# Design review: a minibinder against HigB

Target, mRNA interferase HigB: MIMRLVANRALLDFSARYHAAEVALQTWRKVVESRAFANFSELRSTFNTVDRVGAFDVFDIGGNKYRIVAAIHFNRQIMYIRHVFTHQEYDAWAP

Starting binder: MSKKNEDRKLTKKERKEVRKAINKALKIVKKALKKFPDNEELKNSEKLLKELLEDTDTEKRNIEDFLEFVAFTIEDAIDIAEKLANQ

Predicted structure:
């Protein structure tokens, strides 16, 4: 079973506003959808800068240019993309 | 296979029903949190359910994907609460 990525509209909307992000976002998506992740530790072994913030896991992609805020049910291998931000947008949203 | 699988807004009726389901799960989680206020799984379930409630106001999305994630979030939240109640 591999990780299923849902609510990818956030990726499309962000890429439309920030075309330069498209390759990084699609590369990230391909890696996520290529395997299963049993837990956060396994996720971090693949995405070594991912950070757990409460109910969310926050991915740093594009050389620290972009943040993906996702909620993950590891027991079901499903990931919901809640937000995609530039670094500045994330700083404004994050406590 | 569906011919049109476009992102759209929830209808008023759909939004009401989704929010009702989420709020029912929140009631269960909040009751369990009264007994287990420091349980991290319950706290995370409450936070995520509240975020999904807020997300029902989002303009456009794939409704099938959203509802599927909501359903799993509800199931997991109820499972956590039931396990704790059976201790």
């Amino acid at each position: 079973m591999i990780m299923r990525l849902v609510a990818n509209r956030a990726l499309l909307d962000f890429s439309a506003r920030y075309h330069a992000a498209e390759v990084a976002l699609q590369t990230w998506r391909k890696v996520v959808e290529s395997r299963a992740f049993a837990n956060f530790s396994e996720l971090r072994s693949t995405f070594n800068t991912v950070d757990r913030v409460g109910a969310f896991d926050v991915f740093d992609i594009g050389g620290n240019k972009y943040r993906i805020v996702a909620a993950i049910h590891f027991n079901r291998q499903i990931m919901y993309i809640r937000h995609v931000f530039t670094h500045q947008e994330y700083d404004a949203w994050a406590p | 296979m569906s011919k049109k699988n476009e992102d759209r807004k929830l209808t008023k009726k759909e939004r009401k029903e989704v929010r009702k389901a989420i709020n029912k799960a929140l009631k269960i989680v909040k009751k369990a949190l009264k007994k287990f206020p420091d349980n991290e799984e319950l706290k995370n379930s409450e936070k995520l359910l509240k975020e999904l409630l807020e997300d029902t106001d989002t303009e456009k999305r794939n409704i099938e994907d959203f509802l599927e994630f909501v359903a799993f979030t509800i199931e997991d939240a109820i499972d956590i609460a039931e396990k704790l109640a059976n201790q």

All structures, and all gains and losses described here, were computed rather than measured.

## The two helices facing HigB's strands

The p.Leu48Ala + p.Glu68Asp design was predicted to lose much of the starting binder's affinity. Binder Leu48, on helix 2, had rested against HigB Ala71, while binder Glu68, on helix 3, had paired with HigB Arg4 and touched Ile78. With both side chains shortened, no reliable pose emerged, and the starting binder remained the current lead.

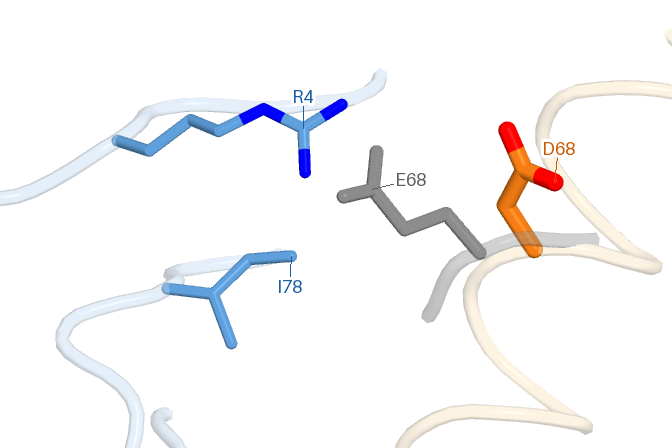
The p.Glu68Asp change beside HigB Arg4 and Ile78, with the old side chain gray, the new one orange and target residues blue. Here and below, any dashes link polar atoms that lie close in one sampled model; the text counts only contacts that most of the models share.

According to the model, p.Phe69Ile + p.Thr73Ile likely weakened binding severely. Binder Phe69 had lain across HigB Ala71, His73, Ile78 and Tyr80, and binder Thr73 had hydrogen-bonded to HigB His73. The design could not be placed with confidence. Losing the broad ring, the hydroxyl or both could have been responsible.

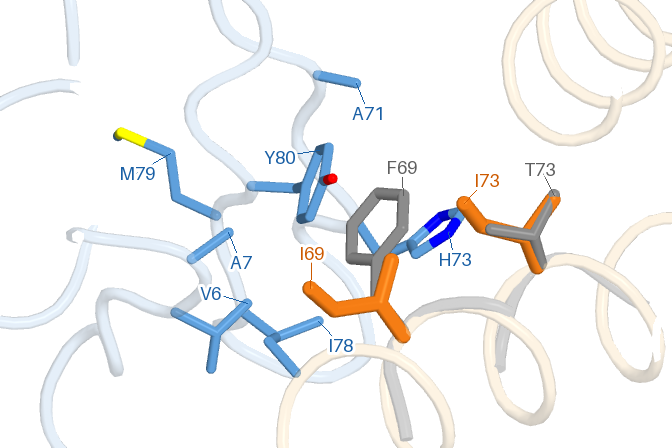
The p.Phe69Ile + p.Thr73Ile design laid onto the earlier pose, near HigB Ala71, His73, Ile78 and Tyr80.

The affinity of p.Asp55Tyr was estimated to be lower than the current lead's. On helix 2, the aspartate had made a hydrogen bond to HigB Tyr80 and a salt bridge to Arg82. Tyrosine only leaned on that arginine, and binder Glu51 lost its bridge to it too, suggesting that bulk was a poor substitute for negative charge.

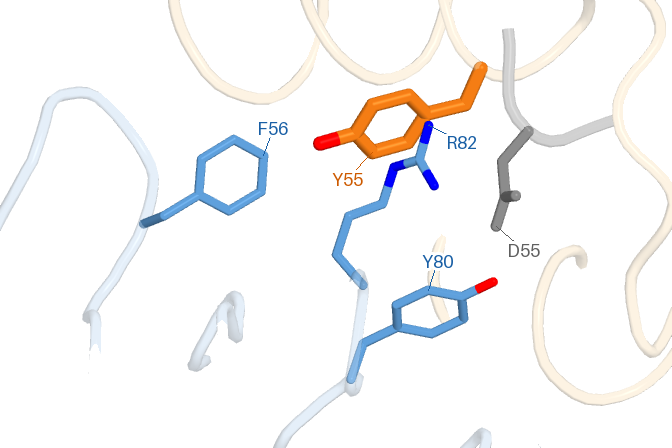
The p.Asp55Tyr change with HigB Phe56, Tyr80 and Arg82.

For p.Phe69Tyr, the predicted outcome was a loss of affinity. The ring still met HigB Ala71, His73 and Tyr80 but left Ile78. The pose shifted, separating binder Leu48 from HigB Ala71 and breaking the hydrogen bond from binder Asp55 to HigB Tyr80. This largely nonpolar site apparently accommodated the added hydroxyl poorly.

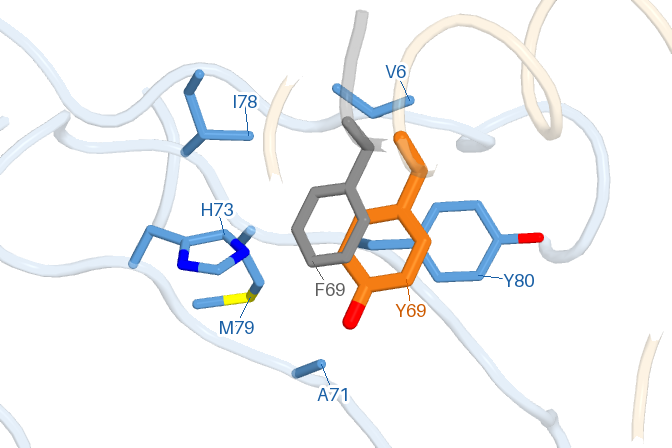
The p.Phe69Tyr change among HigB Ala71, His73, Ile78 and Tyr80.

## HigB's Ala55 loop and the neighboring strands

Computed binding placed p.Lys47Gln above the current lead. On helix 2, lysine had simply touched HigB Ala55. Glutamine kept that contact, hydrogen-bonded to the Ala55 backbone and reached HigB Phe56, as binder Leu48 now did too. Its neutral amide probably suited the loop's available backbone. This design became the current lead.

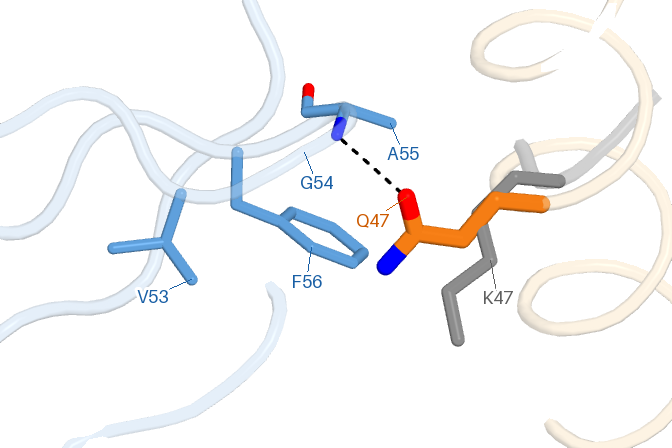
The p.Lys47Gln change beside HigB Gly54, Ala55 and Phe56.

The p.Asp55Asn + p.Thr73Gln design was expected to lose a great deal of affinity. Binder Asn55 kept the hydrogen bond to HigB Tyr80 but lacked the charge to bridge Arg82. Binder Gln73 touched HigB His73 without threonine's hydrogen bond, and binder Asp76 lost its salt bridge to HigB Arg76. These polar losses may have added up, though neither change was isolated.

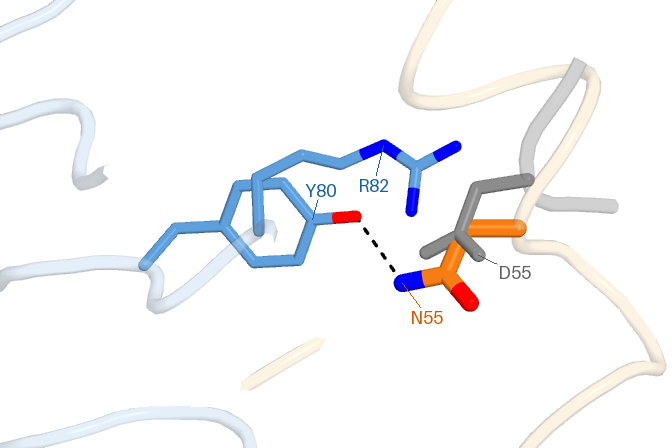
The p.Asp55Asn change with HigB Tyr80 and Arg82.

The model indicated that p.Leu48Phe + p.Glu68Arg likely diminished binding greatly. Leucine had fitted against HigB Phe56 and Ala71, and glutamate had paired with HigB Arg4. Crowding by the ring and repulsion between arginines were both plausible, but there was no dependable pose in which to check either.

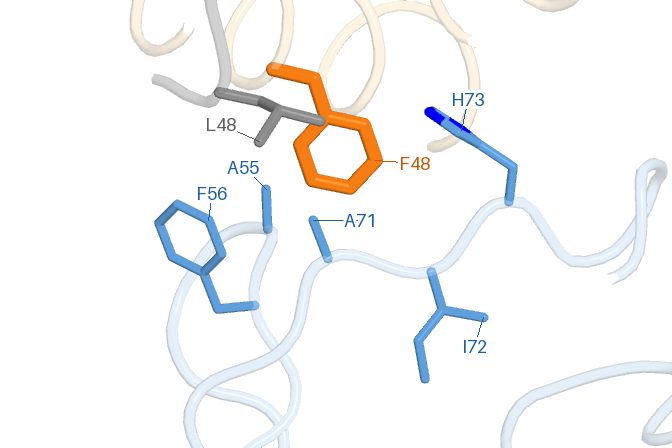
The p.Leu48Phe change near HigB Phe56, Ala71 and His73.

Estimated affinity for p.Gln47Leu + p.Thr73Gln fell below that of the current lead. Binder Leu47 still touched HigB Phe56 but, having no amide, gave up the hydrogen bond to the Ala55 backbone. Binder Gln73 preserved the bond to HigB His73 this time, so the contacts pointed toward position 47 without proving it responsible.

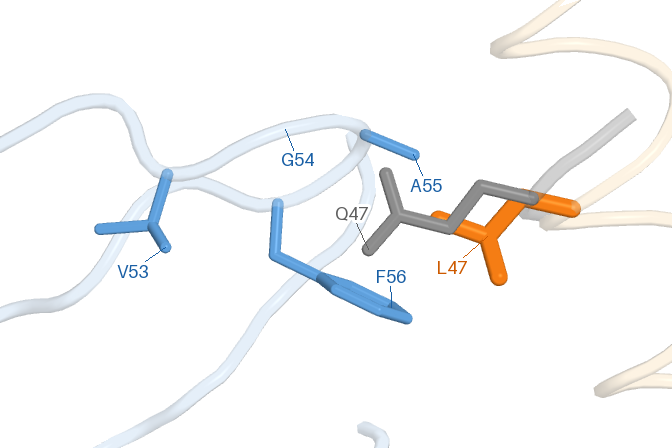
The p.Gln47Leu change beside HigB Ala55 and Phe56.

For p.Asn44Glu + p.Glu68Ala, the prediction was a large loss of affinity. Binder Asn44, on helix 2, had touched HigB Ala55, and binder Glu68 had bridged to HigB Arg4. The design adopted a different pose, with the new glutamate bonded to the backbone of HigB Ala7 and the alanine grazing HigB Ala55. The new contacts evidently did not make up for the original arrangement.

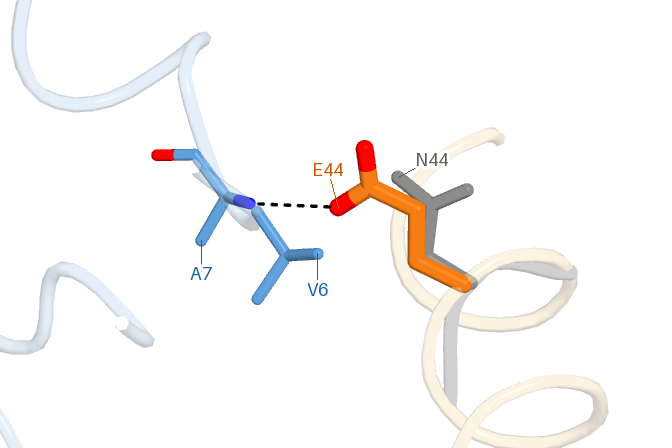
The p.Asn44Glu change near HigB Val6 and Ala7, with the old binder laid onto the new pose.

Modelled binding put p.Leu48Thr far below the current lead, with no trustworthy pose. Threonine is shorter and more polar than leucine and branches closer to the backbone, so it probably could not reproduce the hydrophobic fit against HigB Phe56 and Ala71. Here a change at position 48 was enough by itself to cause a large drop.

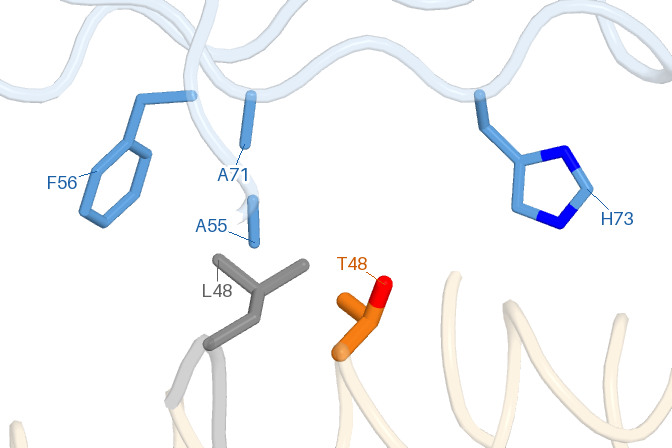
The p.Leu48Thr change with HigB Ala55, Phe56, Ala71 and His73.

The p.Asn44Leu + p.Leu48Ile design was predicted to bind far more weakly. In a shifted pose, both new side chains merely brushed the area around HigB Ala55 and Ile72. Binder Gln47 lost its hydrogen bond, and binder Glu51 and Glu54 lost their bridges to HigB Arg82. Hydrophobicity alone seemed insufficient at position 48, although the change at 44 could also have moved the helix.

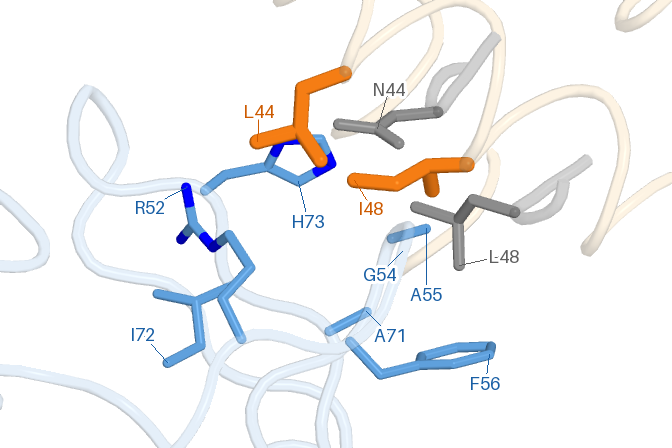
The p.Asn44Leu + p.Leu48Ile changes near HigB Arg52, Ala55, Ile72 and His73.

By the model's account, p.Asn44Arg likely reduced binding. Arginine retained asparagine's contact with HigB Ala55 and added a hydrogen bond to its backbone, but brought a positive charge close to HigB Arg52. Repulsion may have outweighed the extra bond.

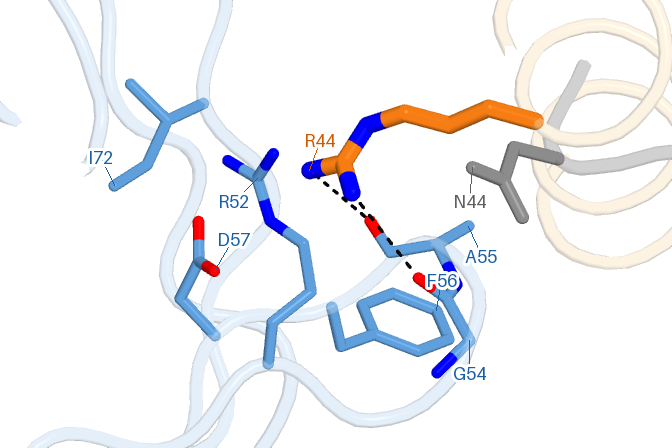
The p.Asn44Arg change beside HigB Arg52, Gly54 and Ala55.

## The binder's connecting loop and its flanking helices

The affinity of p.Arg61Ala + p.Glu68Ala was estimated to exceed the current lead's. Binder loop position 61 had no stable target contact before or after, and binder Ala68 only skimmed HigB Arg4, giving up the salt bridge. Elsewhere, binder Glu51 and Phe72 gained contacts with HigB Arg82 and His73, respectively. The local contacts did not explain the gain, but the Glu68 bridge was dispensable in this setting. Both changes joined p.Lys47Gln in the current lead.

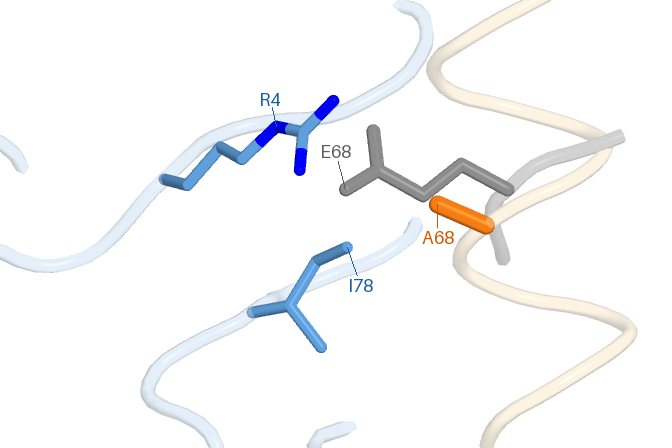
The p.Glu68Ala change with HigB Arg4 and Ile78.

For p.Glu64Asp + p.Thr73Ile, the computed result was a steep loss of affinity. On helix 3, Glu64 had scarcely reached HigB Arg4, whereas binder Thr73 had hydrogen-bonded to HigB His73 through both backbone and side chain. No convincing pose was found. The missing hydroxyl was the likelier cause, although isoleucine was never tried alone here.

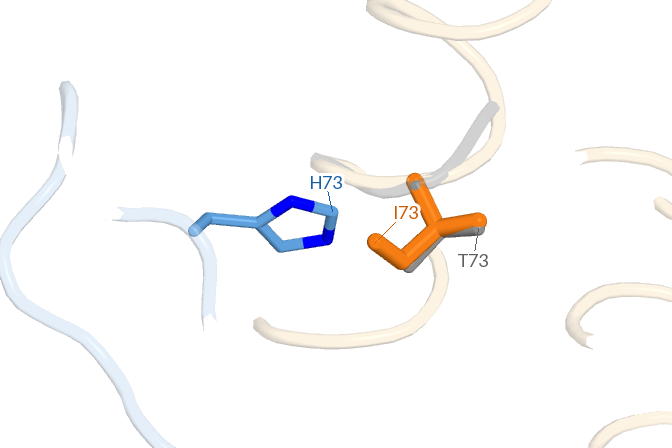
The p.Thr73Ile change beside HigB His73, with the variant laid onto the earlier pose.

Predicted binding ranked p.Glu59Val + p.Phe66Ala above the current lead. In the binder loop, Val59 lightly touched HigB Ala7 and Tyr80, where glutamate had made no lasting contact. On helix 3, Ala66 gave up phenylalanine's contact with HigB Tyr80 and just reached Val6. Binder Ala61 now met HigB Ala7, and binder Phe69 met HigB Met79, so the pair may have let the binder settle closer. Both changes were carried into the current lead.

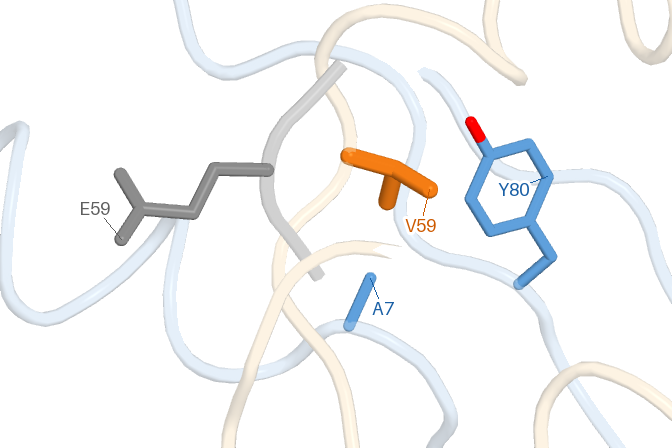
The p.Glu59Val change near HigB Ala7 and Tyr80.

The p.Leu52Phe + p.Asp65Tyr design was expected to lose affinity heavily. On helix 2, Phe52 rested on HigB Tyr80 as leucine had. On helix 3, Tyr65 still touched HigB Arg4 but lacked aspartate's salt bridge and its contact with HigB Val6. The recently gained contacts with HigB Ala7 and Met79 also disappeared. The lost charge was a plausible cause, though extra bulk at position 52 could have contributed.

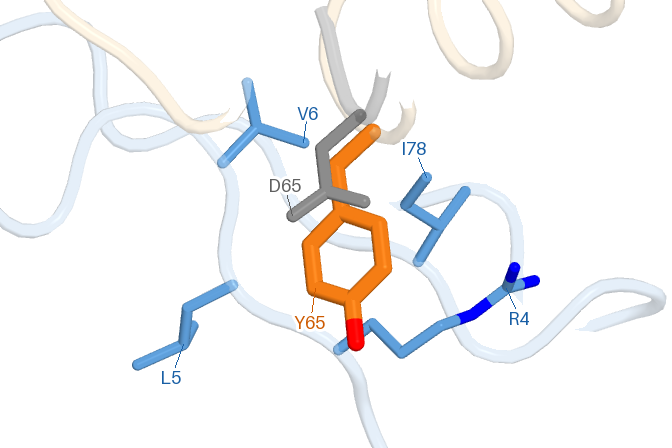
The p.Asp65Tyr change with HigB Arg4, Val6 and Ile78.

## The interface as a whole

The best design combined p.Lys47Gln + p.Glu59Val + p.Arg61Ala + p.Phe66Ala + p.Glu68Ala. Its predicted binding was far better than the starting binder's, and its interface was modelled with confidence.

Final binder: MSKKNEDRKLTKKERKEVRKAINKALKIVKKALKKFPDNEELKNSEQLLKELLEDTDTVKANIEDALAFVAFTIEDAIDIAEKLANQ

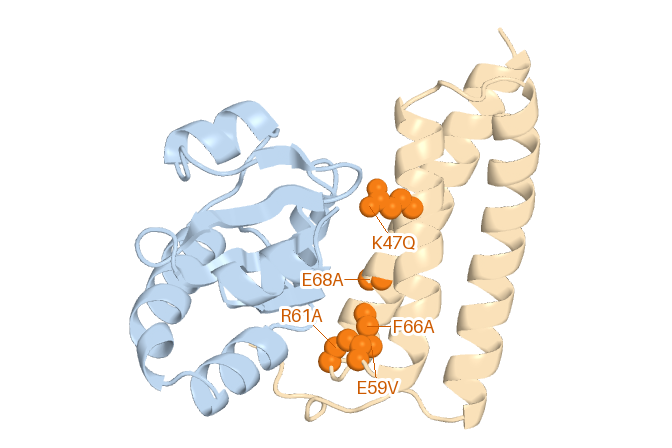
The final complex, with HigB pale blue, the binder pale orange and side chains that differ from the start shown as orange spheres.

The predictions favored a closely fitted hydrophobic center, with binder Leu48 against HigB Phe56 and Ala71 and binder Phe69 spanning HigB Ala71, His73 and Ile78 through Tyr80. Around it, they favored hydrogen-bonding side chains: an amide at binder position 47 for the HigB Ala55 backbone, and threonine at 73 for HigB His73.

Acidic binder residues met the target's arginines. The evidence was clearest for Asp55 against HigB Arg82 and suggestive for Asp65 against HigB Arg4. The bridges from binder Glu51 and Glu54 to HigB Arg82, binder Glu75 to HigB Arg76 and binder Asp7 to HigB Arg9 were present in the best design but never tested directly. Small nonpolar residues were favored at binder positions 59, 61, 66 and 68, though only as paired changes.

The predictions argued against replacing binder Leu48 or Phe69, even with close relatives, against removing the charge at 55 or 65, and against placing a positive charge at 44 near HigB Arg52.